# Design review: an antibody Fv against MK1619

The target was the archaeal DNA-binding protein MK1619.

Target sequence: MTDPELERIRRKKIMELQRKLEESQEKKVEEEREKKALEEAQRRAMLRRILTPEARERLARVRLARPQLAQAVENYLLQLAQTGQLKEKIDEDQLKRILKQVSDATRKEYRIRFKRK

Starting Fv, numbered sequentially along each chain: VH: EVQLVESGGGLVQPGGSLRLSCAASGFAFRLHEMNWVRQAPGKGLEWVGEIAPTLLGGTTHYAESVKGRFTISRDDSKNSLYLQMNSLKTEDTAVYYCARLNGLAAILNGDDGKGDPWGQGTTVTVSS VL: DIVMTQTPLSLSVTPGQPASISCKSSQSLDQGSEFIDLNWVLQKPGQSPQRLIYEVSKRFSGVPDRFSGSGSGTDFTLKISRVEAEDVGVYYCMQMRGTPTFGQGTKLEIK

Here is the predicted structure of the unmutated complex.
Amino acid sequence: MTDPELERIRRKKIMELQRKLEESQEKKVEEEREKKALEEAQRRAMLRRILTPEARERLARVRLARPQLAQAVENYLLQLAQTGQLKEKIDEDQLKRILKQVSDATRKEYRIRFKRK
Amino acid sequence: EVQLVESGGGLVQPGGSLRLSCAASGFAFRLHEMNWVRQAPGKGLEWVGEIAPTLLGGTTHYAESVKGRFTISRDDSKNSLYLQMNSLKTEDTAVYYCARLNGLAAILNGDDGKGDPWGQGTTVTVSS
Amino acid sequence: DIVMTQTPLSLSVTPGQPASISCKSSQSLDQGSEFIDLNWVLQKPGQSPQRLIYEVSKRFSGVPDRFSGSGSGTDFTLKISRVEAEDVGVYYCMQMRGTPTFGQGTKLEIK
């Protein structure tokens, strides 16, 4: 009644198509992972070019304590670099001013509620 | 050249609404906190409110005297700052300035600590 | 809000003489902060305001060195070592530690 050879051919073909699809998705995931790694490397290289060693150390300490603030500051610094108007690396004192500005921009309502001791 | 130009002022009755605009040029507007400051006739300066860069969340803060009635917005694609004023009172009569205040300007755009840009002001009169 | 109180509110000075303007805040401006965000703003007759001094004592570019700022805590001072005719106008202190607030202004005139 059923053709056992035809069913085996069908199953083999289905398994082959599933394996090919799985390989394609794995390759796509790996390519995205490599692209993200390259972008992060380029981001970090730019931050090293625009920050002095002391400024990078301060930002690293901020990243440990307040990672969302550090991310916002890093994004802001990269936008600054894209303007083409930085003449010198940003030093630690300048980074402290940027940190204050970004922190104030995201926390103004809390400062009012806490009466700024 | 760094420039701010306000527009949209005029005469309006109490309870009315008005929208002010501020056109910015000569600097990377999208990276700066922007402010509104007003000056009633013969009086001193009063801060009205601020808006953060969109990258930093675009957060607004207001003086207590205008909170709930005024709304600050920005359009970075047009380098424009806005002040929507609702439920206007006679006390809101003033010259309204847009200004770039605060220290990031001192770091950017060749602004070697040179003064903040302020617009020329636009006059709002709230009168019956 | 932090209240800023200026004295005097009016000042009449002979050209070439010094001038001094006091500004007092209702709260300390250096508590819990590395920076004192105290500013001095000048509005010349018929002009928009302009900041002269930021962070207590730092002059903006183009501001003559006869202007100097000092102070800490709640007490701040703007000094003009030798007043010139171009210095006429209204001087405001402004804090930006919290919600920005201005002093009442000090009108400087030439005798």

All structures, and all verdicts on whether a mutation strengthened, weakened or maintained binding, were computed rather than measured.

## 1. Heavy-chain D111→E

The first mutation lengthened heavy-chain D111, an acidic CDR-H3 residue with no stable contact to the target. The mutant was neither a better nor a poorer predicted binder, so the starting design remained the running best. The glutamate found no steady partner either, which probably explains why an extra methylene group mattered so little.

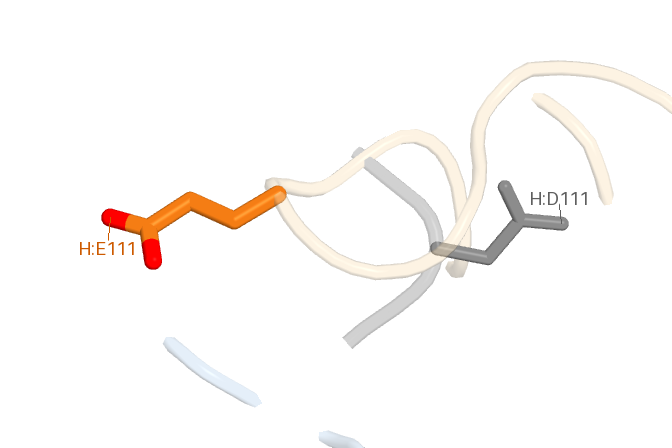
Heavy-chain D111→E, with the old binder overlaid on the new pose, the old side chain gray and the new one orange; target residues, blue elsewhere, are too distant to appear. These views use one predicted model apiece and draw its polar contacts as dashes; the text counts only contacts that most of the models share.

## 2. Light-chain R97→E

Light-chain R97 in CDR-L3 made a backbone hydrogen bond to target R111. Reversing its charge gave a better predicted binder, which became the running best.

The glutamate only grazed target K100 and Y110, but contacts appeared elsewhere. Heavy-chain E50 hydrogen-bonded to target Y110, heavy-chain H61 lay against the same tyrosine, and light-chain E34 met target K96. This stretch of the target is rich in lysine and arginine, so an acid plausibly suited it better than another positive charge.

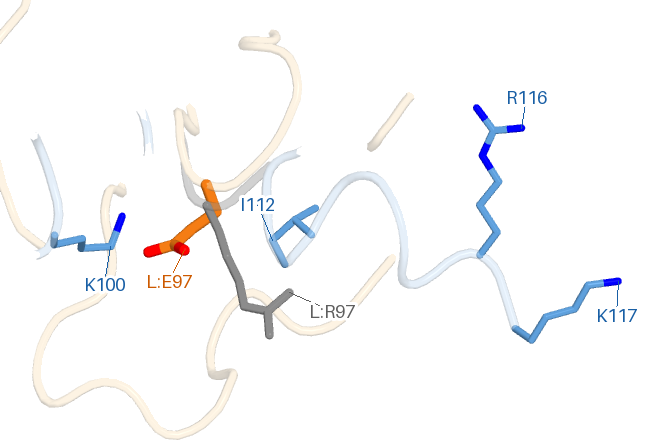
Light-chain R97→E, shown with target K100, I112, R116 and K117.

## 3. Light-chain Q31→P

Proline replaced light-chain Q31, a CDR-L1 residue that rested against target I112. The result was a comparable predicted binder and was not carried forward. The proline made no lasting target contact, suggesting that the glutamine's packing was dispensable and that the loop could accept a more constrained backbone here.

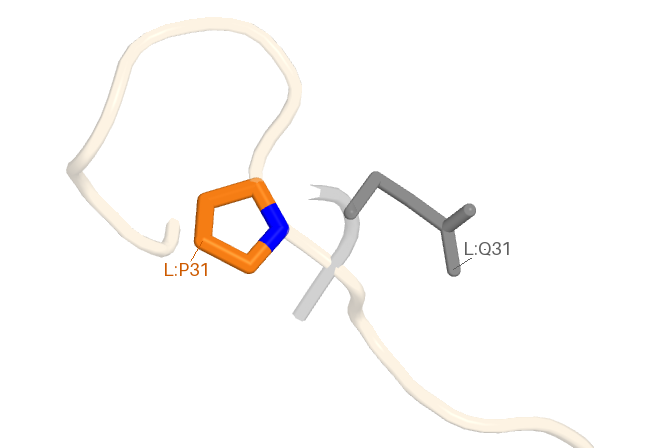
Light-chain Q31→P, with the old binder overlaid on the new pose and no target residue near enough to draw.

## 4. Heavy-chain L55→G

Heavy-chain L55 in CDR-H2 lay against target Y76 and Q79, and glycine removed its side chain entirely. This mutant was a far poorer predicted binder and was set aside.

It could not be placed reliably on the target, so its contacts are unknown. The leucine had probably supplied important nonpolar packing against the target helix, and glycine may also have loosened the loop.

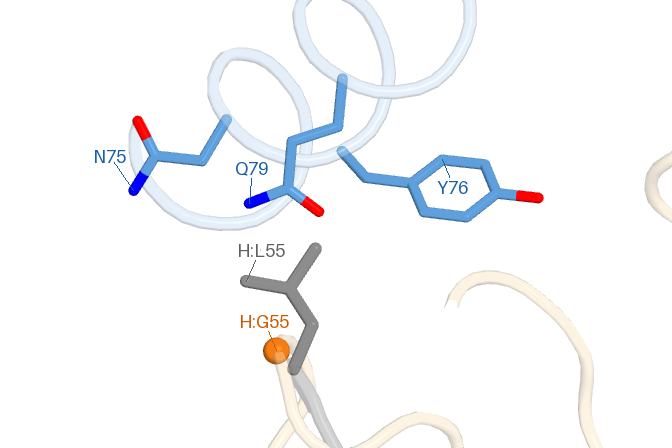
Heavy-chain L55→G, shown with target N75, Y76 and Q79.

## 5. Heavy-chain N109→Y

In CDR-H3, heavy-chain N109 only brushed Q85, in a loop of the target. Tyrosine at this position made an equivalent predicted binder, and the running best stood.

The ring packed more fully against target Q85. Heavy-chain E33 and E50 also formed salt bridges with target R111, while heavy-chain E50 lost its hydrogen bond to target Y110. These exchanges may have offset one another.

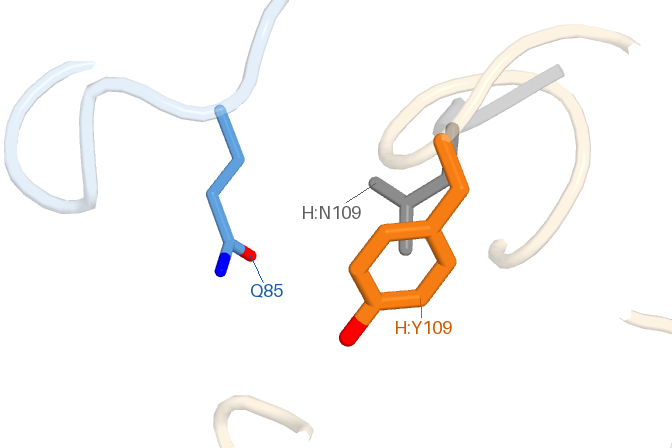
Heavy-chain N109→Y beside target Q85.

## 6. Light-chain E34→V

Light-chain E34 in CDR-L1 packed against target K96 and formed a salt bridge with it, although it also sat near the like charge of target D93. With valine in its place, the Fv was a poorer predicted binder, so the glutamate stayed.

Valine still touched target K96 but could not pair with its charge, and the hydrogen bond from heavy-chain E50 to target Y110 disappeared. The salt bridge was apparently worth more than any relief from repulsion.

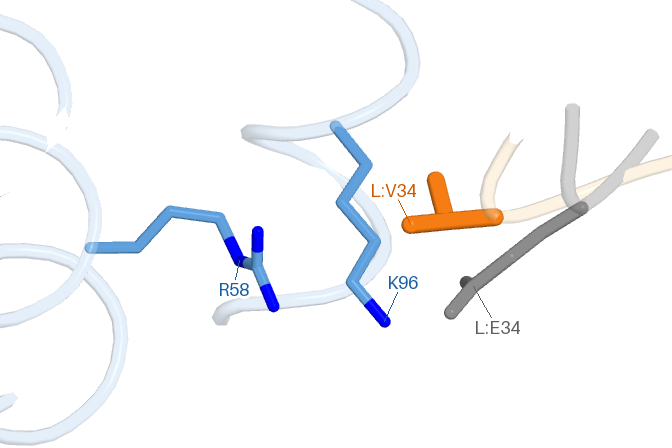
Light-chain E34→V, shown with target R58 and K96.

## 7. Light-chain G98→Y

This mutation put a large ring on light-chain G98, a CDR-L3 residue in marginal contact with target I112. As a predicted binder the mutant was level with the running best, and it was not adopted.

The tyrosine residue made a backbone hydrogen bond to target R111, which also gained a salt bridge from heavy-chain E50. There seemed to be room for the ring, but the contacts do not explain why these additions brought no benefit.

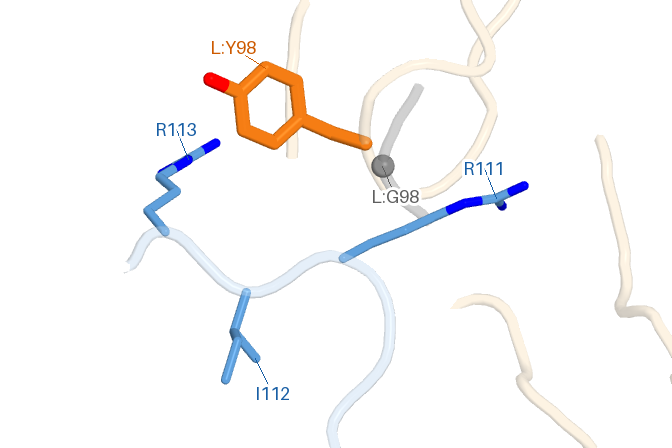
Light-chain G98→Y, shown with target R111, I112 and R113.

## 8. Heavy-chain A52→W

Heavy-chain A52 in CDR-H2 sat against target A105. Substituting the much bulkier tryptophan produced a similar predicted binder, and alanine was retained.

The indole reached target Q101, V102 and A105, and the binding pose moved. Heavy-chain L55, L56 and H61 picked up target N75, A72 and A105, respectively. In exchange, heavy-chain L56 and T59 lost their contacts with target A105, and light-chain E34 no longer packed against target K96. The bulk appears to have redistributed contacts without a net gain.

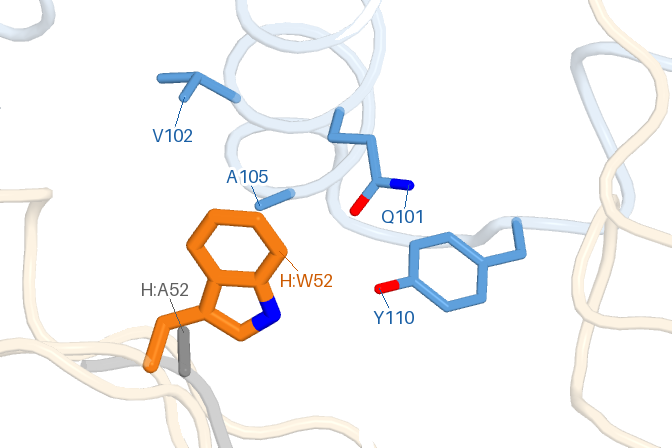
Heavy-chain A52→W, shown with target Q101, V102, A105 and Y110.

## 9. Heavy-chain G103→I

Isoleucine replaced heavy-chain G103, a CDR-H3 residue that only skimmed target Q101. The mutant was a better predicted binder and took over as the running best, keeping light-chain R97→E.

Its contact with target Q101 remained just as slight, so direct packing does not account for the gain. One possibility is that a β-branched residue, with far less backbone freedom than glycine, steadied the loop in its bound shape.

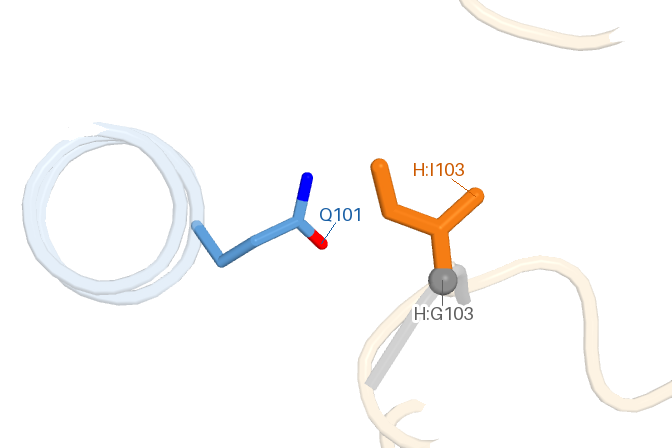
Heavy-chain G103→I beside target Q101.

## 10. Heavy-chain A52→G

Heavy-chain A52, still resting on target A105, next lost its methyl group. The Fv was about as good a predicted binder as before, and the running best did not change. Glycine made no consistent target contact. Since both glycine and tryptophan were tolerated, side-chain size here seemed to matter little.

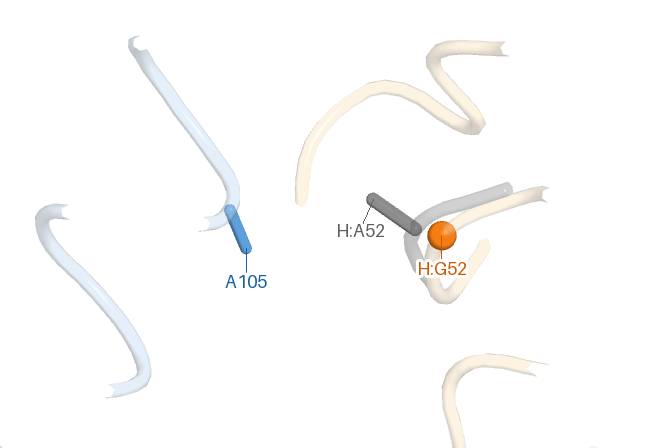
Heavy-chain A52→G beside target A105.

## 11. Light-chain D37→E

Light-chain D37 in CDR-L1 had formed a salt bridge with target K100 in the starting design but had no steady partner in the running best. Extending it to glutamate yielded a comparable predicted binder, which was not kept.

The longer side chain reached target K100 to form a salt bridge, but also approached target D104. Attraction and repulsion may have roughly cancelled.

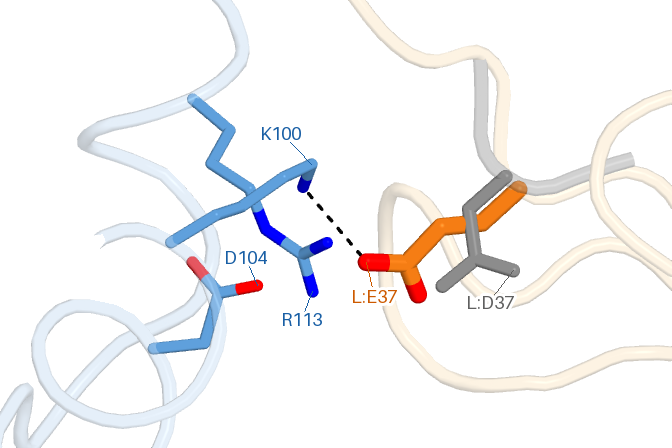
Light-chain D37→E, shown with target K100, D104 and R113.

## 12. Heavy-chain R30→F

Heavy-chain R30 in CDR-H1 made only glancing contact with target Q79 and T83. Phenylalanine made the Fv a better predicted binder, and the mutation joined the running best.

The ring settled against target T83, while heavy-chain I107 gained packing with target I98. Light-chain Q31 moved from target F114 to I112, light-chain T99 met target Y110, and light-chain E97 left target F114. A rigid aromatic face probably fitted the surface at target T83 better than a flexible, charged side chain, though the distant changes may have contributed.

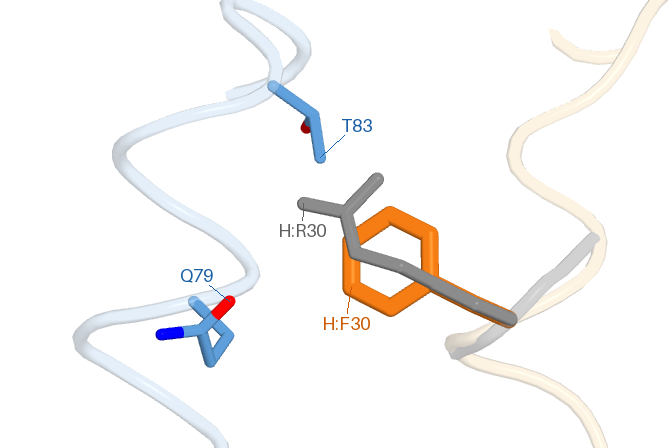
Heavy-chain R30→F, shown with target Q79 and T83.

## 13. Heavy-chain F30→L

Heavy-chain F30, now lying on target T83, was exchanged for leucine. A poorer predicted binder resulted, and phenylalanine stayed.

Leucine packed against target Q79 instead, leaving target T83 to heavy-chain L31. Heavy-chain L55 gained target N75, but heavy-chain A52 and L104 lost target A105 and L80, respectively. With phenylalanine ahead of both arginine and leucine, the position seemed to reward the ring's size or shape beyond simple hydrophobicity.

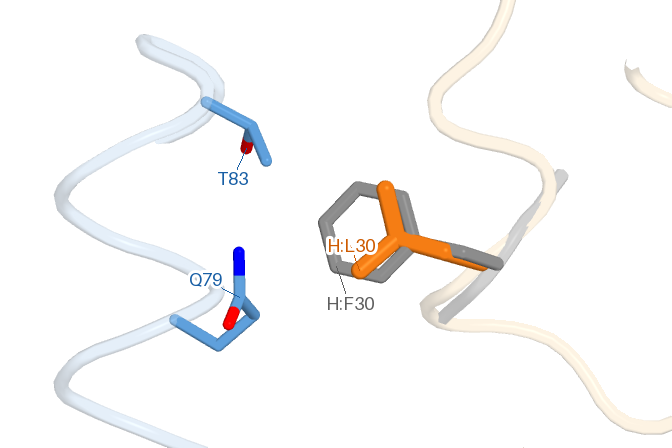
Heavy-chain F30→L, shown with target Q79 and T83.

## 14. Light-chain F35→E

Light-chain F35 in CDR-L1 lay across target K96, R97 and K100, and the mutation put an acid among these basic residues. The mutant was a much poorer predicted binder and was dropped.

The glutamate made a backbone hydrogen bond to target K100 but no salt bridge. Light-chain E34 shifted its packing from target K96 to K100, and heavy-chain A52 and L104 lost target A105 and L80. Lysine and arginine have long nonpolar stems, and the ring probably covered these in a way that a complementary charge could not replace.

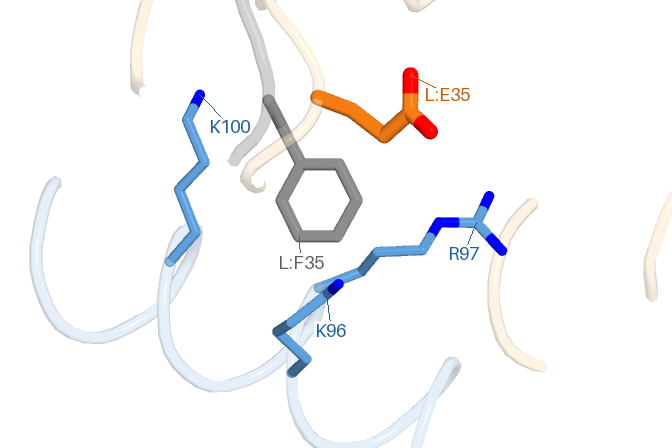
Light-chain F35→E, shown with target K96, R97 and K100.

## 15. Heavy-chain L56→V

Heavy-chain L56 in CDR-H2 spanned target Y76, V102 and T106. Shortening it to valine gave a far poorer predicted binder, leaving the running best unchanged.

Of those partners, valine kept only T106. Heavy-chain L104 moved from target L80 to I98 and Q101, heavy-chain L31 lost target Q79, and light-chain E55 lost its packing against target R97, while light-chain Q31 gained target K115. Leucine's reach was probably needed to bridge the two helical segments and hold the surrounding contacts in place.

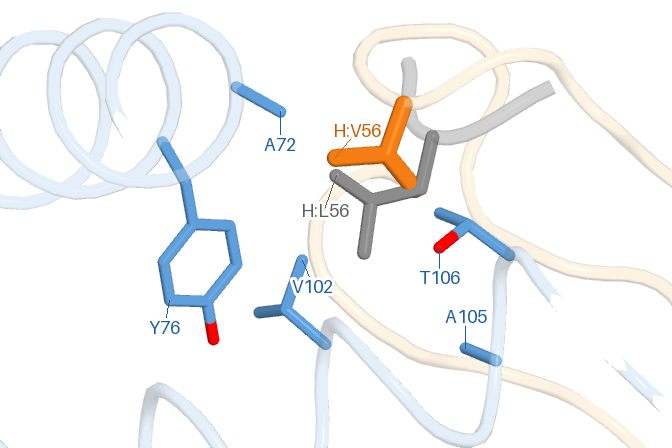
Heavy-chain L56→V, shown with target A72, Y76, V102, A105 and T106.

## 16. Light-chain T99→I

Light-chain T99 in CDR-L3 leaned on target Y110. The isoleucine mutant was an essentially unchanged predicted binder, so threonine remained. Isoleucine touched the same tyrosine, suggesting that either β-branched side chain could serve and that the hydroxyl added little.

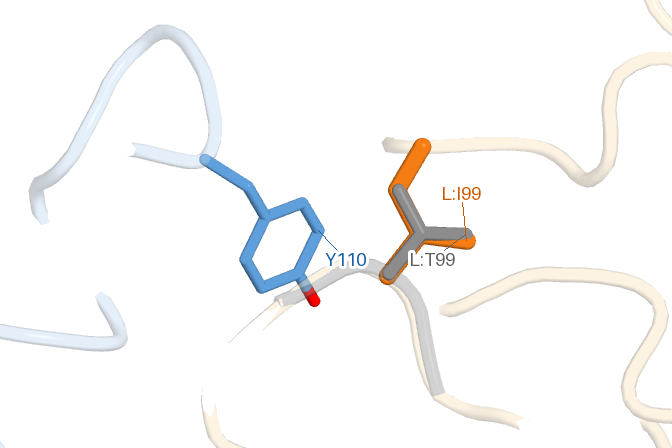
Light-chain T99→I beside target Y110.

## 17. Light-chain E55→K

Light-chain E55 in CDR-L2 lay against target R97 and formed a salt bridge with it. After the switch to lysine, the Fv was a much poorer predicted binder, and the mutation was discarded.

No dependable pose emerged from which to read new contacts. Most likely, the reversal replaced an attraction with repulsion from a strongly basic patch.

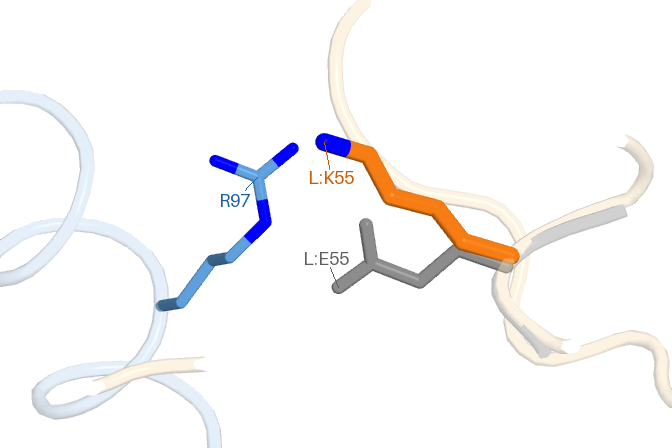
Light-chain E55→K, overlaid on the earlier design's pose beside target R97.

## The overall best and what the target favors

The best design carried heavy-chain R30→F/G103→I and light-chain R97→E. It was a far better predicted binder than the start, although its interface was modelled with only moderate confidence.

Final Fv: VH: EVQLVESGGGLVQPGGSLRLSCAASGFAFFLHEMNWVRQAPGKGLEWVGEIAPTLLGGTTHYAESVKGRFTISRDDSKNSLYLQMNSLKTEDTAVYYCARLNILAAILNGDDGKGDPWGQGTTVTVSS VL: DIVMTQTPLSLSVTPGQPASISCKSSQSLDQGSEFIDLNWVLQKPGQSPQRLIYEVSKRFSGVPDRFSGSGSGTDFTLKISRVEAEDVGVYYCMQMEGTPTFGQGTKLEIK

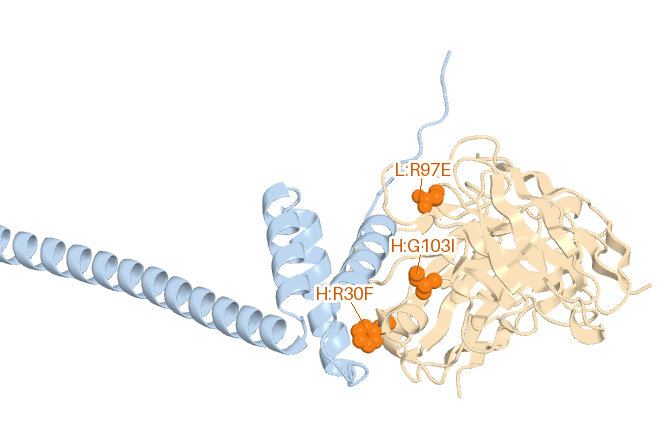
The whole final complex, with the target pale blue, the Fv pale orange, and heavy-chain R30→F/G103→I and light-chain R97→E as orange spheres.

On the heavy chain, the predictions favored substantial nonpolar side chains against the target's helices: phenylalanine at position 30 on target T83, leucine at 55 on target Y76 and Q79, and leucine at 56 across target Y76, V102 and T106. Isoleucine was preferred to glycine at heavy-chain 103, which made a backbone hydrogen bond to target Q101 in the final model. Heavy-chain L31, L104, I107 and L108 extended the packing but were never varied.

On the light chain, the predictions favored acids around an aromatic residue. Light-chain E34, E55 and E97 formed salt bridges with target K96, R97 and K100, respectively, in the final model, while light-chain F35 lay across all three.

The computed outcomes argued against shrinking heavy-chain F30, L55 or L56, removing the negative charge at light-chain 34 or reversing it at 55, and trading the ring of light-chain F35 for an acid. Heavy-chain 52, 109 and 111 and light-chain 31, 37, 98 and 99 tolerated the mutations tried but offered no predicted gain, even where new contacts formed.